# Designing a minibinder for a DmmA-like domain

How does a helix grip a surface that is part greasy side chain and part polar backbone? The target, a Bacillaceae protein containing a dimethylamine monooxygenase subunit DmmA-like C-terminal domain, presents a methionine-rich helix beside a β-strand. A binder must cover the nonpolar surface without burying polar groups that lack partners.

Target sequence: MKASTSPTYVPNKRKYLFVGDQAGMSILMPLMQKALKEDTPFEAVFTGDREETDLTSWLQSQKMGCYLYIAMNWDALTLMMKTAGACGFSEEEAQYIGHGVKEIRVFCCRCHHVTTVYEHLSGGKVTCRSCQVLLTVSDHYSPRRESYLGYITSGGAKE

Starting 90-residue binder: MSRREKSKRESLRNRARFLKNLLAQIKDSTDPEEIKDRLKLIKALLKQFFGLSESFKKSPKDNRGDDDGVEEAEEIAQEAEKIEERLEKR

Predicted complex (target, then binder):
Amino acid sequence: MKASTSPTYVPNKRKYLFVGDQAGMSILMPLMQKALKEDTPFEAVFTGDREETDLTSWLQSQKMGCYLYIAMNWDALTLMMKTAGACGFSEEEAQYIGHGVKEIRVFCCRCHHVTTVYEHLSGGKVTCRSCQVLLTVSDHYSPRRESYLGYITSGGAKE
Amino acid sequence: MSRREKSKRESLRNRARFLKNLLAQIKDSTDPEEIKDRLKLIKALLKQFFGLSESFKKSPKDNRGDDDGVEEAEEIAQEAEKIEERLEKR
């Protein structure tokens, strides 16, 4: 499963499904406008910032040809991605968009310690809290370790 | 009231809040095409809002304040019509 910070409109779907919190729906607003210009029906489901939303029955009731956009704060997004996958939405049928402050876990390639930081950016730099090496945060996420790979940044070389 | 009903009412309140913000953004815009596009979206979301709210409004409640955002949504609809009217005049 892969999330991003910006959606890409996928045209020519039978129906769009938009799920999100306030900021998420603001991110999805241009896509809803594109759907309206194409005269394609859509449904929007709004959520609270911290309120758990059970979308399972609604997603399961959707017929084939639906395209799903979920835009939520990072803290809530993972559960929604799992819910959509469990309801049969493949990576070709959905996009997942995160916003807000993200807790980022960085796996040190040198000592294997996981350092937790709070950043909005991947590709930033993190000092490993265990071995003090400077790491560049990779775009590669490990679901097994629930962390990003941190690699050594000396002169851009992989030391 | 069931957890599902509480969640649906909270969703309606969130919809009304979003619509209010969209309307406020229109008032800050000077681009007629942006305003037209935003109004079209507001109308579409209001239609969904009122369809959903109709399914929940069979409760005999005191209607103090705006539990599910219906009064706010009605005000937004009226204001959107006024803005559309002004846009068509100039």

All structures and effects here come from computation, not experiment. Each variant is made from, and compared with, the baseline, meaning the best design so far.

## The strand and neighboring helix

For p.Leu45Ile, the predicted effect on binding is unfavorable. In binder helix 2, Leu45 rests against target Phe42, whereas isoleucine only grazes target Met32, Phe42 and Ala44. Branching close to the backbone probably gives it a poorer shape for this spot, so leucine stays.

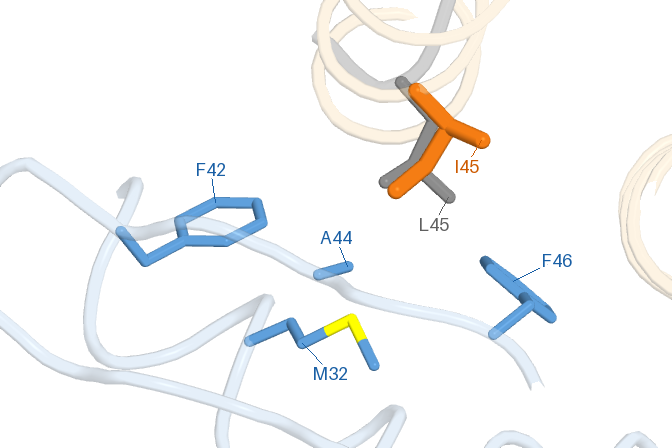
The p.Leu45Ile mutation near target Met32, Phe42, Ala44 and Phe46, with the old side chain gray, the new one orange and target residues blue. Only one of the repeated predictions is pictured each time, with dashes for its possible hydrogen bonds; the text goes by what most predictions agree on, which may be fewer bonds.

Together, p.Arg17Gly and p.Phe18Ala are predicted to weaken affinity greatly. In binder helix 1, Arg17 lies against target Gln22, and Phe18 spans target Met25, Ser26 and Phe46. Glycine scarcely reaches Gln22, and alanine keeps only Phe46. Lost packing is a likely cause, although this pair cannot apportion the blame.

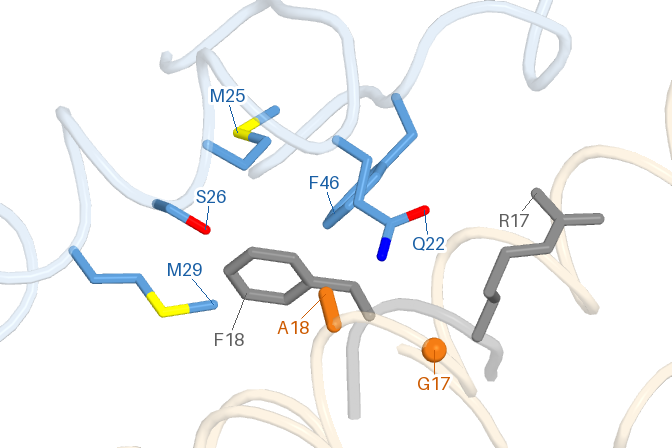
The p.Arg17Gly and p.Phe18Ala mutations beside target Gln22, Met25, Ser26, Met29 and Phe46.

With p.Phe18Val and p.Gln48Trp, computed affinity falls far below the baseline. The pair removes both the aromatic ring and the amide through which binder Gln48 hydrogen-bonds to the backbone of target Phe42 and Ala44. No reliable pose emerges, so the new contacts are unknown and neither mutation can be singled out.

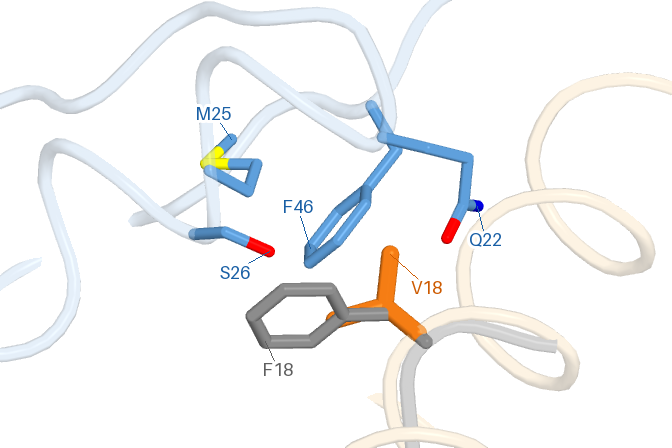
The p.Phe18Val mutation, with the variant laid onto the earlier pose, near target Gln22, Met25, Ser26 and Phe46.

After p.Asn14Asp, the binder is expected to match the baseline in affinity. The backbone hydrogen bond between binder Asn14 and target Gln22 disappears, and aspartate only brushes target Gln22 and Thr47. A new bond from binder Ser7 to the backbone of target Gly48 may compensate. Asparagine stays.

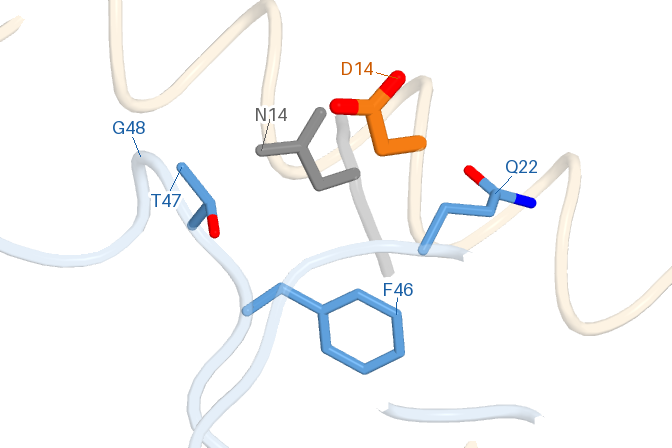
The p.Asn14Asp mutation near target Gln22, Phe46, Thr47 and Gly48.

On its own, p.Phe18Ala gives modelled binding that badly underperforms the baseline. Alanine again keeps target Phe46 but loses target Met25 and Ser26, and new hydrogen bonds from binder Asn21 and Gln25 do not make up the difference. In this baseline, the ring appears to supply packing that its neighbors cannot replace.

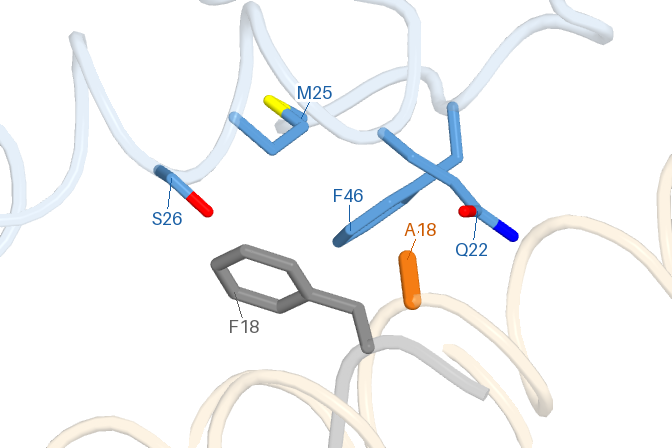
The p.Phe18Ala mutation beside target Gln22, Met25, Ser26 and Phe46.

## Along binder helix 1

The p.Glu10Ser variant is predicted to be neither a stronger nor a weaker binder. Binder Glu10 has no consistent partner, while serine hydrogen-bonds to target Glu51. Such a peripheral bond may earn little because water satisfies both groups about as well. The baseline is unchanged.

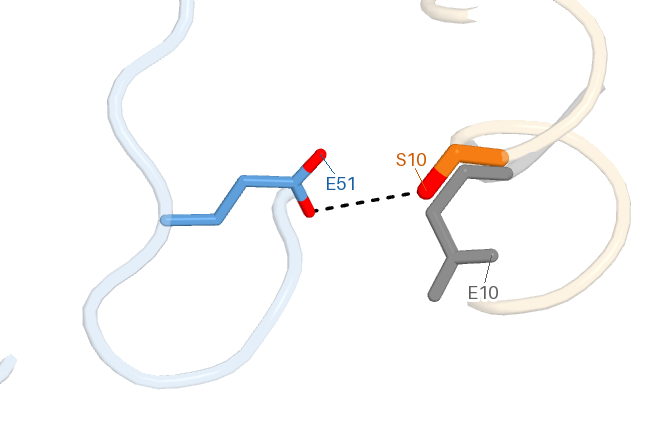
The p.Glu10Ser mutation and target Glu51.

For p.Gln25Met, the computed effect on binding is favorable. Binder Gln25 makes no lasting contact, but methionine settles against target Met29, which binder Arg38 stops touching. A flexible, nonpolar side chain plausibly covers another methionine better than an amide can. This variant becomes the baseline.

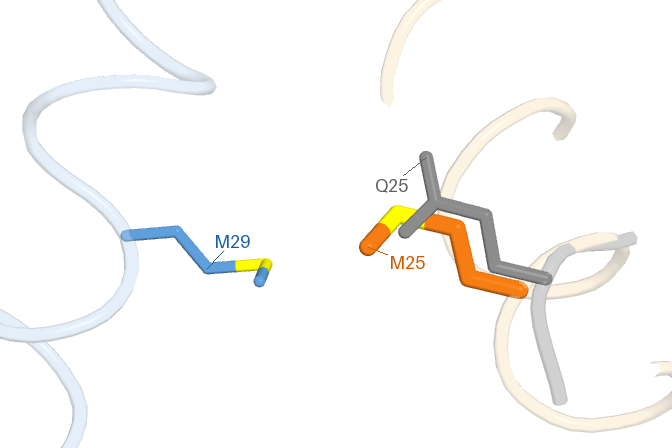
The p.Gln25Met mutation and target Met29.

The p.Asn21Phe mutation is predicted to leave affinity about where it is. Binder Asn21 hardly touches target Gln22, whereas phenylalanine lies against target Gln22 and Phe46. The pose shifts, however, and binder Arg15 gains a salt bridge to target Glu43 while binder Asn14 and Arg15 lose hydrogen bonds. Gains and losses seem to cancel, and the mutation is not kept.

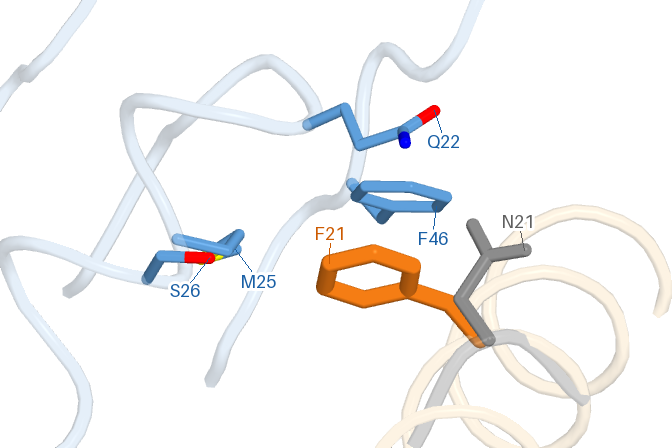
The p.Asn21Phe mutation near target Gln22, Met25, Ser26 and Phe46, with the old binder laid onto the new pose.

## Both sides of the target strand

With p.Asn14Leu and p.Ala44Tyr together, computed affinity improves over the baseline. Binder Asn14 hydrogen-bonds with target Gln22 and the Thr47 backbone; leucine instead leans on target Val45 and makes a backbone-to-backbone hydrogen bond with target Phe46. Binder Ala44 packs only against target Leu36; tyrosine keeps that contact, reaches target Phe42 and hydrogen-bonds to its backbone.

The pose also shifts. Binder Ser7 now bonds to target Ser57, binder Arg15 forms a salt bridge with target Glu43, and binder Arg17 moves from target Gln22 to Phe46. Combining nonpolar cover with backbone hydrogen bonds probably suits this strand, but neither mutation is tested alone, so the credit belongs to the pair. Both enter the baseline.

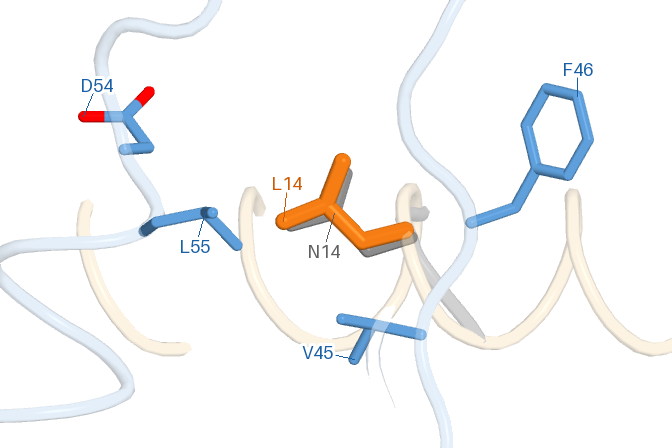
The p.Asn14Leu mutation near target Val45, Phe46, Asp54 and Leu55, with the old binder laid onto the new pose.

## Around target Phe46

After p.Arg17Gly, the binder is expected to lose affinity relative to the baseline. Binder Arg17 lies against target Phe46, while glycine makes only a glancing contact with target Gln22. Arginine's long side chain can cover an aromatic ring, and glycine also favors helices less; either may matter with these particular neighbors. Arginine is retained.

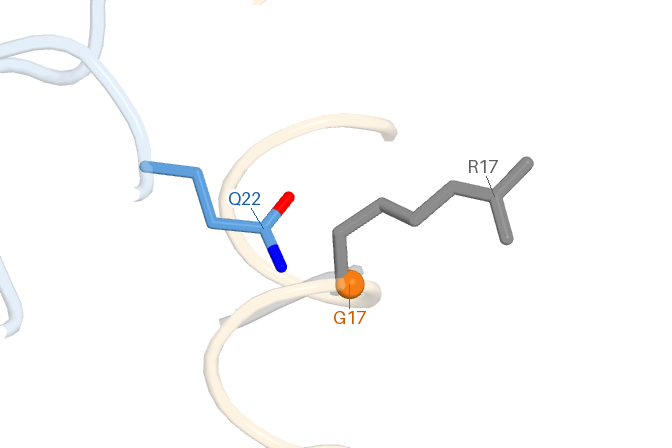
The p.Arg17Gly mutation and target Gln22, with the old binder laid onto the new pose.

Applied to the present baseline, p.Phe18Ala gives predicted binding that parallels it. Binder Phe18 now touches target Met25, Met32, Ala44, Val45 and Phe46, and alanine keeps all but Met32. The earlier heavy penalty is gone, perhaps because the shifted helix sits close enough for a methyl group to serve, or because the added contacts share the load. With no gain from the swap, phenylalanine stays.

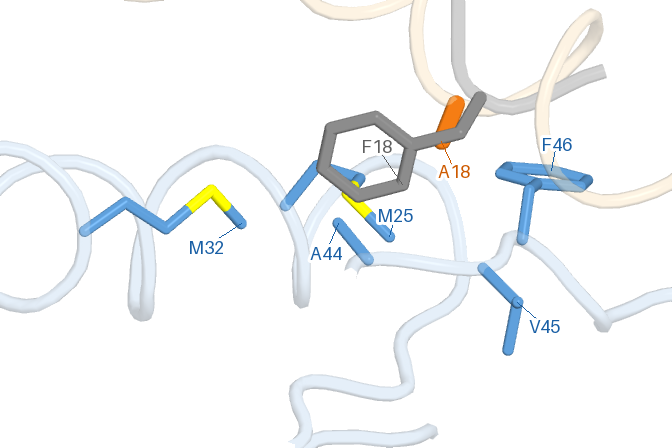
The p.Phe18Ala mutation among target Met25, Met32, Ala44, Val45 and Phe46.

The variant carrying p.Arg17Gly and p.Ile35Lys is predicted to be a weaker binder than the baseline. Binder position 35 has no steady target contact as either residue, while position 17 again loses target Phe46. The pose moves, breaking the contacts of binder Leu14 with the strand and of binder Ser7 with target Ser57. Since p.Arg17Gly alone is unfavorable, lysine need not be responsible. Neither is kept.

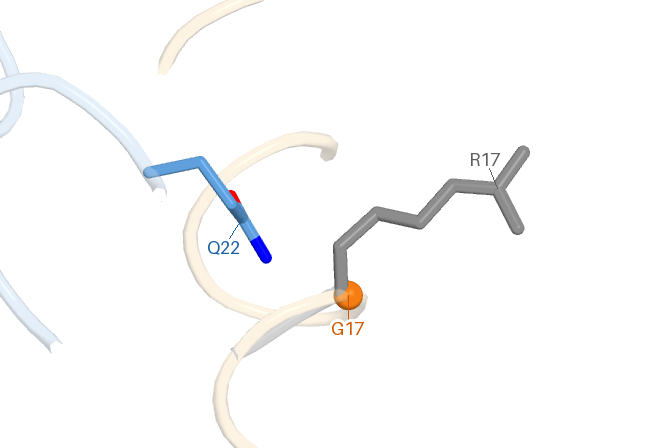
The p.Arg17Gly mutation near target Gln22, with the old binder laid onto the new pose.

## Target Trp58 and the central patch

For p.Ser11Ile, the predicted effect on binding is neutral. Binder Ser11 just skims target Trp58, and isoleucine packs against it. A nonpolar side chain suits an indole ring, but this contact may be too peripheral to help much. Serine remains.

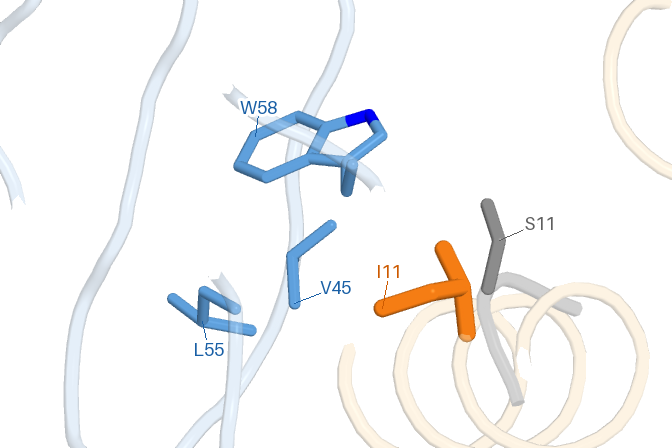
The p.Ser11Ile mutation near target Val45, Leu55 and Trp58.

Combining p.Arg17Gly and p.Phe18Ala on this baseline is predicted to leave affinity roughly unchanged. Glycine retains only a trace of arginine's contact with target Phe46. Alanine keeps target Ala44 and Val45 but gives up the ring's contacts with target Met25, Met32 and Phe46, while binder Arg38 picks up target Met29. The contacts do not explain why the pair is tolerated when p.Arg17Gly alone is not. The baseline stands.

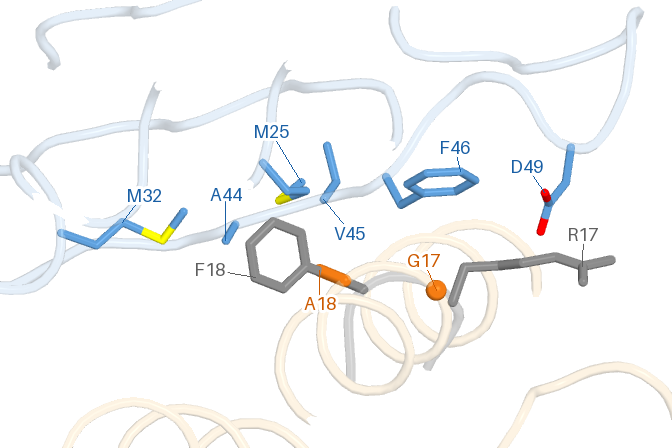
The p.Arg17Gly and p.Phe18Ala mutations near target Met25, Met32, Ala44, Val45, Phe46 and Asp49.

With p.Leu41Phe, computed affinity drops far below the baseline. Binder Leu41 nestles among target Met29, Met32 and Phe42. Phenylalanine keeps both methionines but trades Phe42 for target Gln33 and Leu36, and the distant bond between binder Ser7 and target Ser57 is lost. The larger, rigid ring probably fits this hollow poorly, despite touching more residues. Leucine stays.

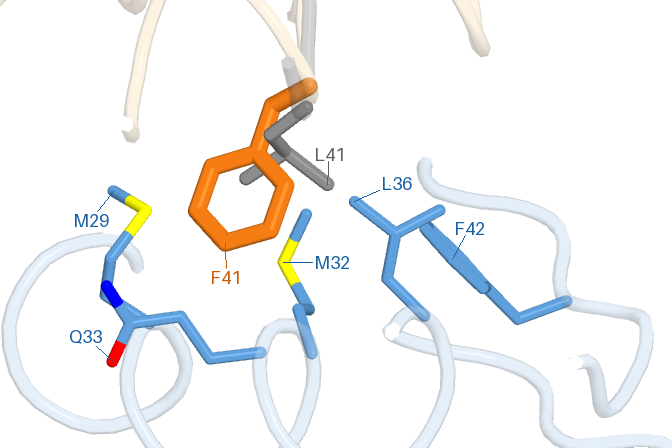
The p.Leu41Phe mutation among target Met29, Met32, Gln33, Leu36 and Phe42.

## What the target wants

The best design carries p.Asn14Leu, p.Gln25Met and p.Ala44Tyr. It is predicted to bind far better than the starting design, with a confidently modelled interface.

Final sequence: MSRREKSKRESLRLRARFLKNLLAMIKDSTDPEEIKDRLKLIKYLLKQFFGLSESFKKSPKDNRGDDDGVEEAEEIAQEAEKIEERLEKR

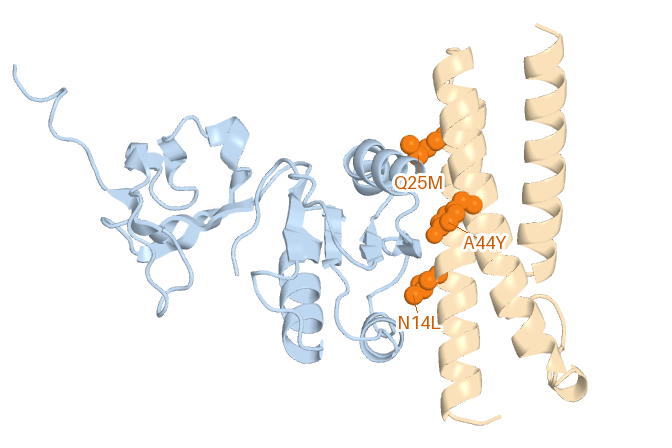
The final complex, with the target pale blue, the binder pale orange and side chains that differ from the start as orange spheres.

The predictions favor nonpolar cover for the target's methionine-rich helix, supplied by binder Leu22, Met25 and Leu41, all of which meet target Met29. Along the strand, they favor binder Leu14 and Tyr44 as a pair, combining packing with hydrogen bonds to the backbone of target Phe46 and Phe42. Binder Gln48 also bonds to that backbone, while binder Arg15 and Ser7 pair with target Glu43 and Ser57, though none of these three is tested alone.

Shape appears to matter most at binder positions 41 and 45, where the predictions favor leucine over phenylalanine and isoleucine, respectively. Binder Arg17 and Phe18 are the safer choices against target Phe46, although the cost of trimming them depends on the surrounding design. Extra contacts from binder positions 10, 11 and 21 bring no clear predicted gain, and are poor reasons to disturb the central packing.